# Substitutions in a minibinder against a DinB-like protein

The target, a DinB-like domain-containing protein from Planococcaceae: MNTYLRNTFHQIQFTINSIKALIEIVDESDFQIAPIEKKRTVGELVSHLAIICKADLRIIGQASMEEMNAFYELNTVNSKKEMLEQLNEGYEELVCYYESIPDVINTVTSYWGTTYSYFEWLLEILAHLNHHRAQLHLYITLLGKEQAVMLFE

The starting binder, 88 residues long: QSEEDRMTLEELEQLANKYEFILTQFKFDGGGSSDNDEDKEEIEKLLELTEKAIESKTAEGEDKVDDDDQEEMDEVKRKAQEYMNDYY

Predicted starting complex, target first:
């Protein structure tokens, strides 16, 4: 794995660890709360974050709509413990997949038409994780919860 | 304006697939609440409009959306991006 990939995976791993720390602050009793009207509930946001790596990786792997539906059905879980496990597994799956890519400059197109190189898709995953990390951080603030979490090194 | 700027059949199919992806999020990931039923209904309508455009172009043997339909399909595409922002 070259230096650019290693540095990107370092950032993804740090981001996932910070998301896990934010999730530890959330109580499962809060999962039904929607802190912002007409947006995801706390539980929906945490569940979404938990599977970003796994879902985006399958899209990069050119999963069909039917394969994505099957993926979501199998990976919908209800507990913090399971969601934290999904984050760890997602990181491991992502590393393993990218170790198998012969040239990360090659491109792949999502079934809705977005074309990036494999490397740019990895950057998109990092951006995607941080977007929803920011939402979760805001939710925790709105709920008045403790926030001793390192978001940057 | 330019025929080169008009949506192709492939772009319409990709747009339909984008709406299908968004509907999948409603099924599994945070769009299933009753508070979002209006969004779901609109997304289903926009998918139907896109599918009808695909059927029309396929039946005609044409690749490009007509000038008369382009403004509507641009709006459908813009709405897809708004919903992707909400549900991706």
């Amino acid at each position: 794995m070259n230096t650019y990939l290693r540095n990107t995976f370092h950032q993804i791993q740090f981001t996932i660890n910070s998301i896990k720390a934010l999730i530890e602050i959330v109580d499962e009793s809060d999962f039904q709360i929607a802190p912002i009207e007409k947006k995801r509930t706390v539980g929906e946001l945490v569940s979404h974050l938990a599977i970003i790596c796994k879902a985006d990786l399958r899209i990069i792997g050119q999963a069909s709509m039917e394969e994505m539906n099957a993926f979501y059905e199998l990976n919908t879980v209800n507990s913090k413990k399971e969601m934290l496990e999904q984050l760890n597994e997602g990181y491991e799956e992502l590393v393993c997949y990218y170790e198998s890519i012969p040239d990360v400059i090659n491109t792949v197109t999502s079934y809705w038409g977005t074309t990036y190189s494999y490397f740019e898709w990895l950057l998109e995953i990092l951006a995607h994780l941080n977007h929803h990390r920011a939402q979760l951080h805001l939710y925790i603030t709105l709920l008045g919860k403790e926030q001793a979490v390192m978001l940057f090194e | 304006q330019s025929e080169e700027d008009r949506m192709t059949l492939e772009e319409l199919e990709q747009l339909a697939n984008k709406y299908e992806f968004i509907l999948t999020q409603f099924k599994f990931d945070g769009g299933g609440s009753s508070d979002n039923d209006e969004d779901k209904e609109e997304i289903e309508k926009l998918l139907e409009l896109t599918e009808k455009a695909i059927e029309s172009k396929t039946a005609e043997g044409e690749d490009k959306v007509d000038d008369d339909d382009q403004e509507e399909m641009d709006e459908v595409k813009r709405k897809a991006q708004e919903y992707m922002n909400d549900y991706y």

The site included a charged target loop from Glu37 to Arg40, the histidines His48, His128 and His132, a helical stretch from Met65 to Glu73, and the aromatic pair Tyr111 and Trp112. The binder faced it mainly with helix 1 and its C-terminus.

All structures were computed, and each effect on binding was judged from a model's rating of the interface, not measured. Each mutant was made from, and compared with, the best design so far, called the parent sequence.

## Asparagine 17 to tyrosine, glutamine 25 to valine, aspartate 29 to serine

In helix 1, Asn17 hydrogen-bonded to the target's Tyr111 backbone, Gln25 to its Tyr72, and Asp29 to its His48. Asp29 also formed a salt bridge with target Arg40. Computed binding was about unchanged, and the parent sequence stayed. Tyr17 and Val25 kept packing contacts without the hydrogen bonds, while Ser29 still bonded to target His48 but lost the salt bridge. The lost polar links seemed dispensable or replaceable.

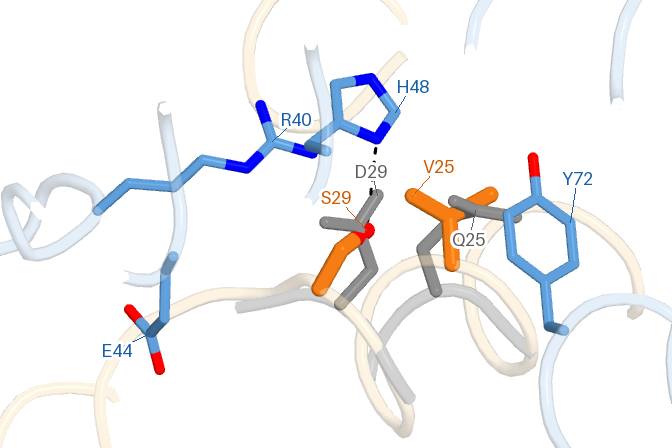
Aspartate 29 to serine and glutamine 25 to valine, with old side chains gray, new ones orange, and target Arg40, His48 and Tyr72 blue. Only one of the repeated predictions is pictured each time, with dashes for its possible hydrogen bonds; the text follows the consensus of the predictions, so the two can differ.

## Glutamate 38 to aspartate, tyrosine 87 to methionine

Glu38 in helix 2 grazed target Lys38, and Tyr87 in helix 3 bonded through its backbone to target Arg40. The mutant was predicted to bind about as well and was not kept. Asp38 made no lasting contact, and Met87 preserved the backbone bond, which needs no particular side chain.

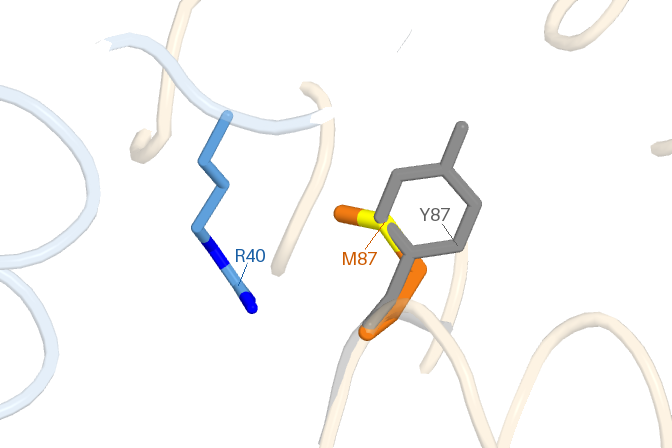
Tyrosine 87 to methionine, beside target Arg40.

## Phenylalanine 28 to proline, glutamate 38 to arginine, tyrosine 87 to glutamine

Phe28 in helix 1 lay against target Tyr72 and Glu73, while the side chains of binder Glu38 and Tyr87 touched little. Computed binding went down sharply. Gln87 kept the backbone bond and Arg38 found no steady partner, but Pro28 lost target Tyr72, and neighboring Asp29 lost its polar links. Proline probably cost both aromatic packing and local helix geometry.

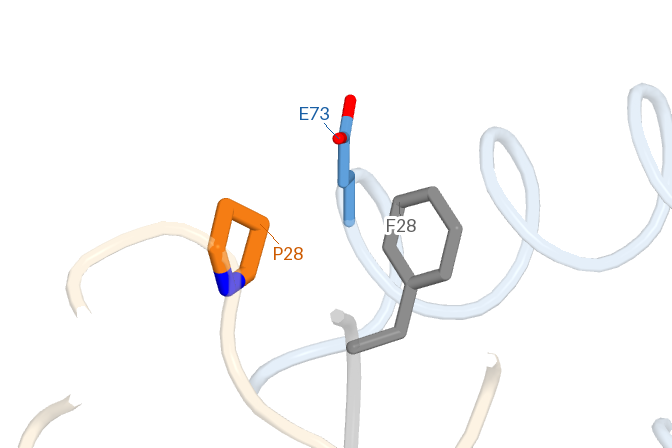
Phenylalanine 28 to proline near target Glu73, with the old binder superposed on the new pose.

## Aspartate 29 to glycine, aspartate 35 to glutamate

Asp29 engaged target Arg40 and His48, and Asp35, in the loop after helix 1, brushed target Lys38. Computed binding held level, leaving the parent sequence in place. Gly29 made almost no contact, while Glu35 bonded to the target's Lys38 backbone but approached its like-charged Glu37. Unless Glu35 compensated, the aspartate at 29 had apparently contributed little.

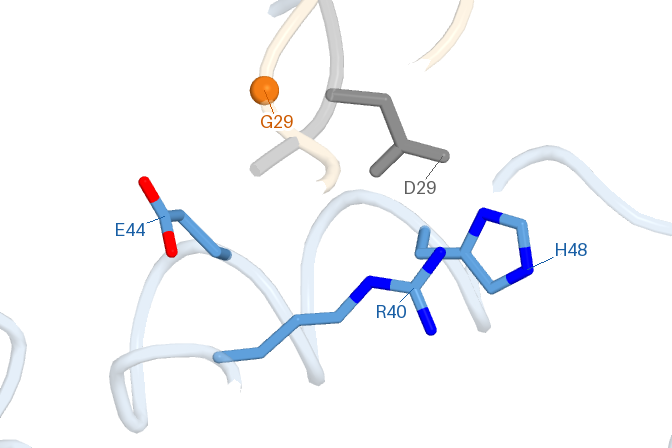
Aspartate 29 to glycine, with target Arg40, Glu44 and His48.

## Glutamine 14 to asparagine, aspartate 29 to phenylalanine

Gln14 in helix 1 rested on target Trp112 and Gly113, and Asp29 again held target Arg40 and His48. This pair was predicted to boost binding and became the parent sequence.

Asn14 kept the same neighbors. Phe29 settled against target Ser47, His48, Ile51 and Tyr72, and binder Lys27 gained a salt bridge to target Glu73. The ring was the likelier contributor, since it could cover this partly nonpolar surface without the cost of stripping water from a charge, but it was not tested alone.

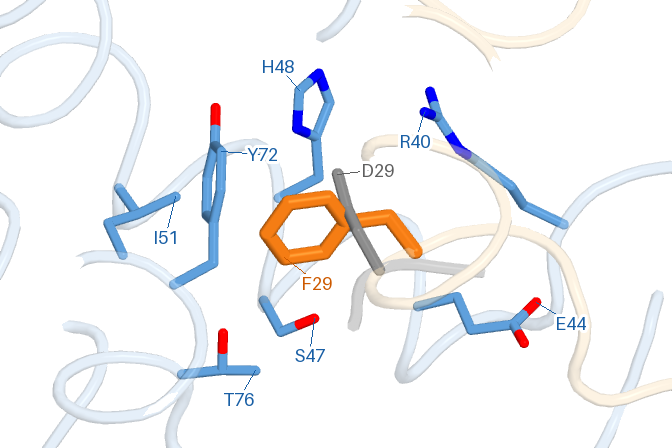
Aspartate 29 to phenylalanine, among target Ser47, His48, Ile51 and Tyr72.

## Phenylalanine 21 to leucine, phenylalanine 29 to leucine, asparagine 36 to histidine

Phe21 in helix 1 met target Tyr111 and Trp112, Phe29 covered the patch around target His48, and loop residue Asn36 skimmed target Lys38. Computed binding went down. Leu21 retained both partners and His36 reached target Lys39 and Glu44, but Leu29 lost the patch. Hydrophobicity alone seemed insufficient at 29.

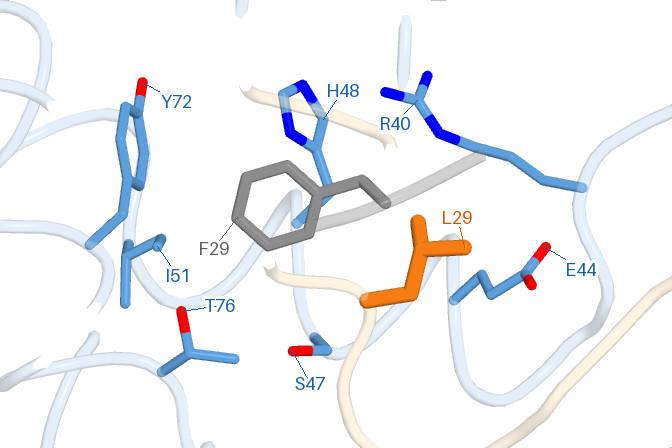
Phenylalanine 29 to leucine, with target Glu44, His48, Tyr72 and Thr76.

## Asparagine 14 to aspartate, asparagine 36 to alanine

Asn14 touched target Trp112 and Gly113, whereas Asn36 hardly reached the target. The substitutions left computed binding much the same and were not carried forward. Asp14 packed as before and Ala36 had no stable contact, suggesting that 14 tolerated a charge and the amide at 36 was unnecessary.

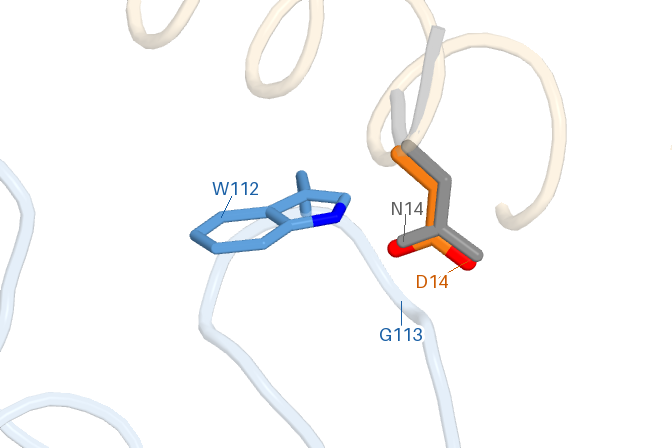
Asparagine 14 to aspartate, against target Trp112 and Gly113.

## Glutamate 20 to aspartate, threonine 24 to asparagine, lysine 27 to arginine

Along helix 1, Glu20 touched target Met65, Thr24 engaged target Asn69 and Tyr72, and Lys27 paired with target Glu73. The combination was predicted to diminish binding. Asp20 and Arg27 kept their partners, the arginine adding a bond to target Asn69, but Asn24 made only glancing contact. Lost packing at 24 was the most plausible cause.

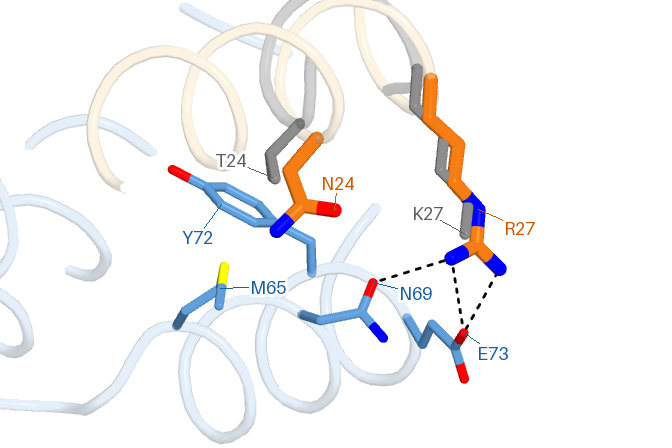
Threonine 24 to asparagine and lysine 27 to arginine, facing target Asn69, Tyr72 and Glu73.

## Asparagine 17 to tyrosine, glutamate 20 to arginine

Asn17 sat on target Tyr111 and Trp112, and Glu20 on target Met65. Computed binding scarcely moved, so the parent sequence remained. Tyr17 traded a hydrogen bond for contact with target Met65, which Arg20 also touched. The tolerated charge reversal suggested that charge mattered little at 20.

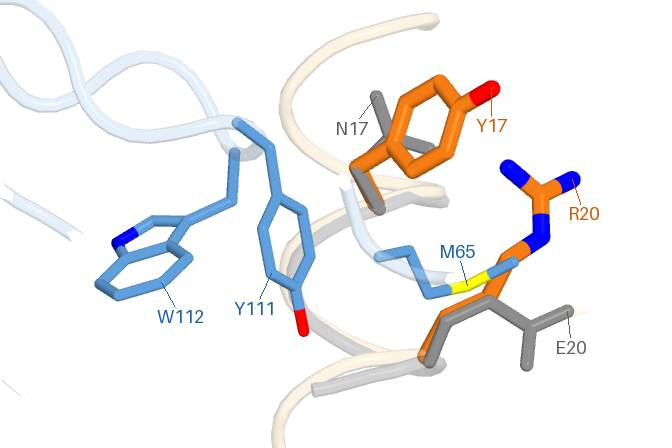
Asparagine 17 to tyrosine and glutamate 20 to arginine, with target Met65, Tyr111 and Trp112.

## Asparagine 14 to glutamine, tyrosine 87 to asparagine, tyrosine 88 to histidine

Asn14 lay on target Trp112 and Gly113, and the Tyr87 backbone held target Arg40. Terminal Tyr88 bonded to the three target histidines through its backbone, and to target Glu124 and His128 through its side chain. Here computed binding went down. Asn87 kept its bond, but Gln14 lost target Trp112. His88 gained a backbone bond to target Arg40 yet kept only the His132 bond of the old set, probably because histidine could not match tyrosine's reach.

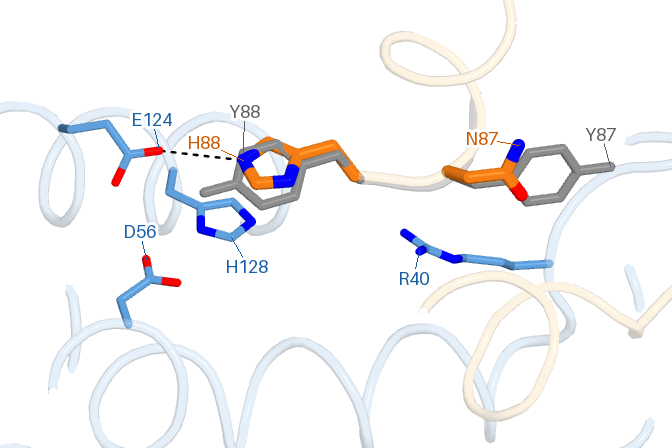
Tyrosine 88 to histidine and tyrosine 87 to asparagine, near target Arg40, Asp56, Glu124 and His128.

## Asparagine 17 to lysine, phenylalanine 21 to leucine, phenylalanine 29 to isoleucine

Asn17 and Phe21 shared the target's aromatic pair, and Phe29 occupied its His48 patch. These substitutions were predicted to diminish binding. The binder shifted, with Lys17 and Leu21 still on the pair but Ile29 against target Glu44 instead of the patch. As with leucine, a branched aliphatic chain appeared to be a poor replacement for the flat ring.

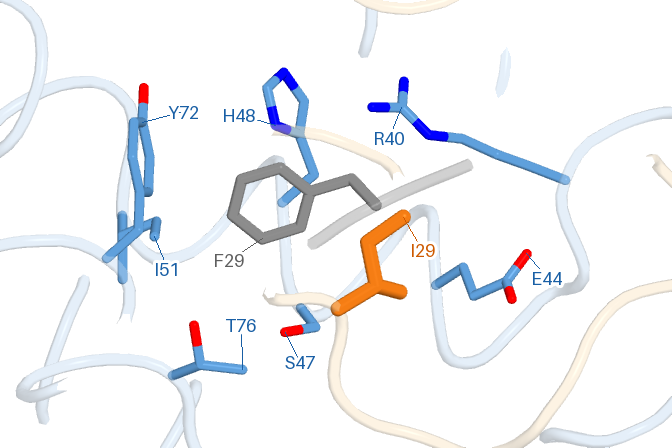
Phenylalanine 29 to isoleucine, with target Glu44, His48, Ile51 and Tyr72.

## Glutamate 20 to glutamine, aspartate 35 to glutamine

Glu20 contacted target Met65, and Asp35 lay on target Lys38, close to the target's acidic Glu37. No real change in binding was predicted, and the mutant was set aside. Both glutamines kept the packing. Removing the like-charge pairing brought no evident benefit, perhaps because water already screened it.

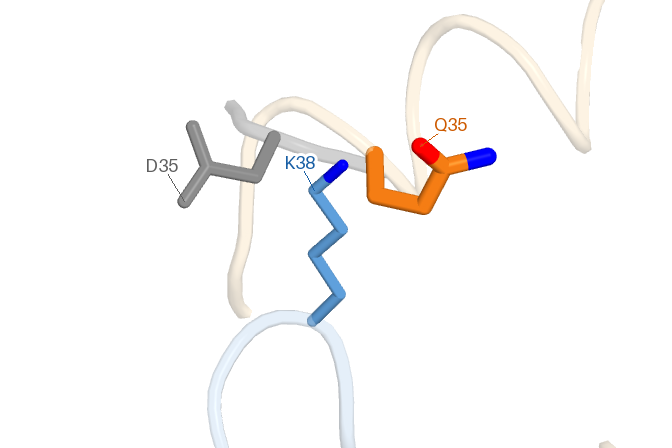
Aspartate 35 to glutamine, beside target Lys38.

## Lysine 18 to leucine, glutamate 20 to leucine, phenylalanine 21 to isoleucine

Lys18 in helix 1 leaned on target Trp112, Glu20 on target Met65, and Phe21 on the aromatic pair. Computed binding went down a long way. All three replacements kept their partners, and although binder Tyr88 lost its bond to target Glu124, the contacts did not explain so large a drop. Losing the ring at 21 was one possible cause.

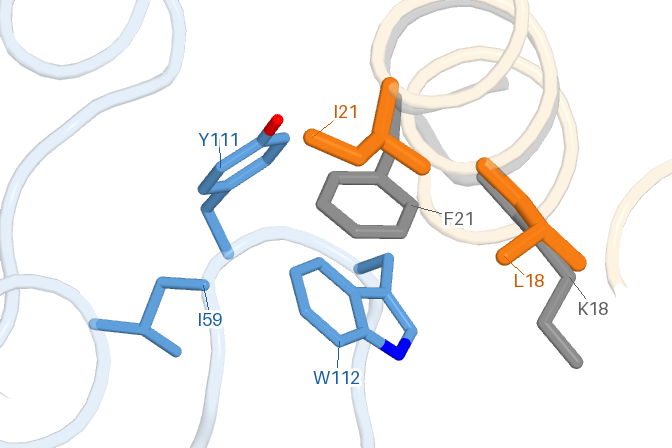
Phenylalanine 21 to isoleucine and lysine 18 to leucine, with target Ile59, Tyr111 and Trp112.

## Lysine 18 to leucine, threonine 24 to methionine, glycine 30 to tyrosine

Lys18 touched target Trp112, Thr24 met target Asn69 and Tyr72, and loop residue Gly30 grazed target Arg40 and Glu44. Computed binding went up, and all three substitutions entered the parent sequence.

Leu18 stayed on target Trp112. Met24 gave up a hydrogen bond but spread across target Met65, Met68, Asn69 and Tyr72, a surface suited to a long, flexible, nonpolar chain. Tyr30 lay against target Lys39 and Arg40. Added packing at 24 and 30 probably outweighed the contacts lost nearby, though the individual contributions could not be separated.

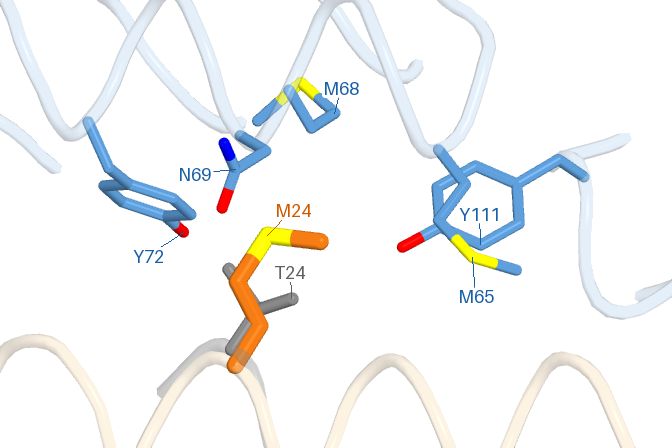
Threonine 24 to methionine, among target Met65, Met68, Asn69 and Tyr72.

## Phenylalanine 28 to alanine, asparagine 36 to glycine, aspartate 86 to glycine

Phe28 now covered target Asn69, Tyr72 and Glu73, Asn36 remained peripheral, and Asp86 in helix 3 made a backbone bond to target Lys39. The changes were predicted to diminish binding. Ala28 reached only target Tyr72, and neither glycine held a contact. The missing ring was a likely cause, though glycine may also have loosened helix 3.

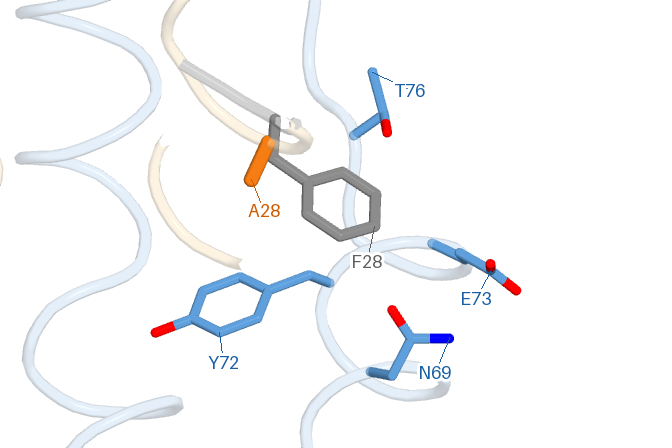
Phenylalanine 28 to alanine, facing target Asn69, Tyr72 and Glu73.

## Phenylalanine 29 to lysine, tyrosine 30 to phenylalanine, aspartate 35 to arginine

Phe29 contacted target Arg40, Ser47, His48 and Tyr72, while Tyr30 and Asp35 lined the target's charged loop. Computed binding went down steeply. Lys29 touched only target Glu44, Phe30 moved to a surface including target Phe31, Asn78 and Met83, and Arg35 made little contact. Vacating the His48 patch probably rearranged the binder loop, which also lost two backbone bonds to target Glu44.

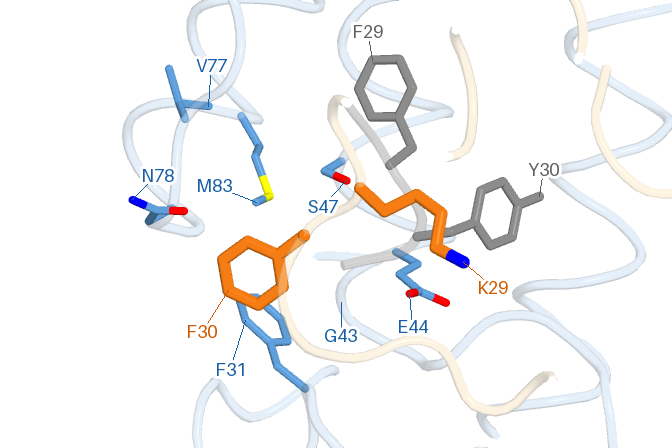
Tyrosine 30 to phenylalanine and phenylalanine 29 to lysine near target Phe31, Glu44 and Met83, with the old binder superposed on the new pose.

## Phenylalanine 28 to tyrosine, glycine 31 to proline

Phe28 rested on target Asn69, Tyr72 and Glu73, and loop residue Gly31 bonded through its backbone to target Glu44. The pair was predicted to diminish binding. Tyr28 added hydrogen bonds to target Asn69 and Glu73, but binder Lys27 lost its links to both. Pro31, having no amide hydrogen, merely touched target Glu44. The new bonds seemingly did not repay those lost.

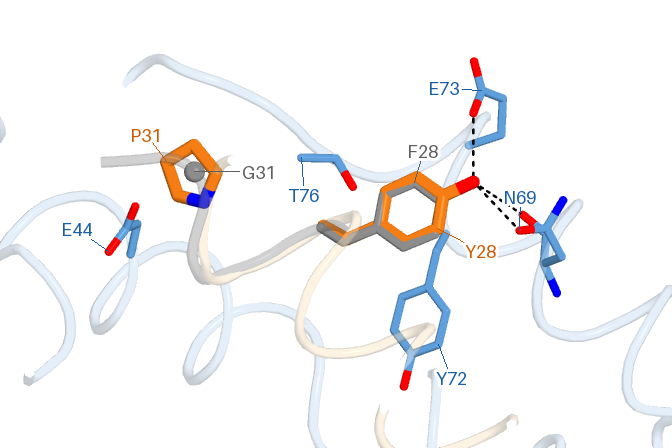
Phenylalanine 28 to tyrosine and glycine 31 to proline, with target Glu44, Asn69 and Glu73.

## Leucine 18 to phenylalanine, lysine 27 to histidine, tyrosine 88 to leucine

Leu18 touched target Trp112, Lys27 held target Asn69 and Glu73, and Tyr88 bonded to target Arg40, Asp56 and the histidines. Computed binding went down. Phe18 kept its partner, but His27 scarcely reached target Glu73, and Leu88 retained only a backbone bond to target Arg40. Either loss of polar contacts could have been responsible.

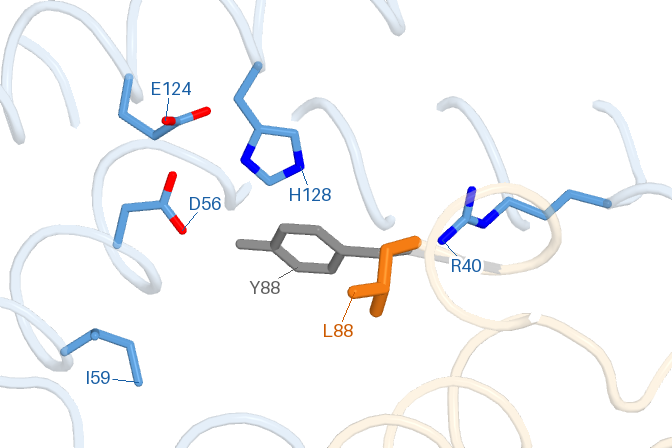
Tyrosine 88 to leucine, near target Arg40, Asp56 and His128.

## The resulting binder

The best design overall: QSEEDRMTLEELENLANLYEFILMQFKFFYGGSSDNDEDKEEIEKLLELTEKAIESKTAEGEDKVDDDDQEEMDEVKRKAQEYMNDYY

It carried Asn14, Leu18, Met24, Phe29 and Tyr30. Its interface was modelled with confidence, and its computed binding was far above that of the starting binder.

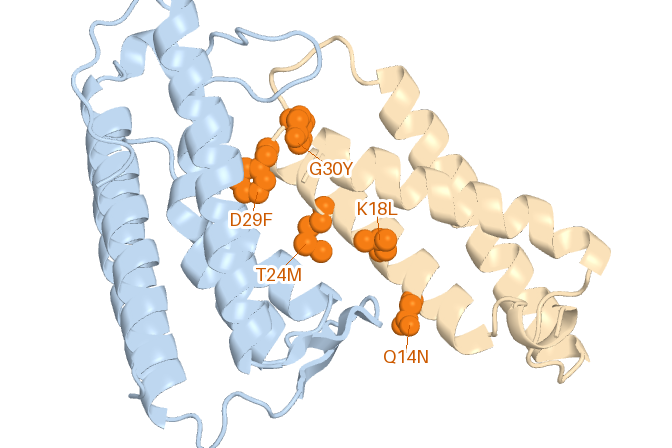
The final complex, with the target pale blue, the binder pale orange and the substituted side chains as orange spheres.

## What this target wanted from a binder

The predictions favored broad nonpolar packing along helix 1: phenylalanine at 29 against target His48 and Tyr72, phenylalanines at 21 and 28, and methionine at 24 beside the target's methionines. They also favored Tyr30 against the charged loop, a long basic side chain at 27 for target Glu73, glycine at 31 for a backbone bond, and terminal Tyr88 among the target's histidines. Because substitutions came in groups, these preferences remained inferences.

Binder positions 17, 20, 35, 36, 38 and 87 each accepted some change with little predicted effect. The predictions disfavored mutants that removed the rings at 21, 28 or 29, put asparagine at 24 or proline at 28 or 31, or replaced Tyr88.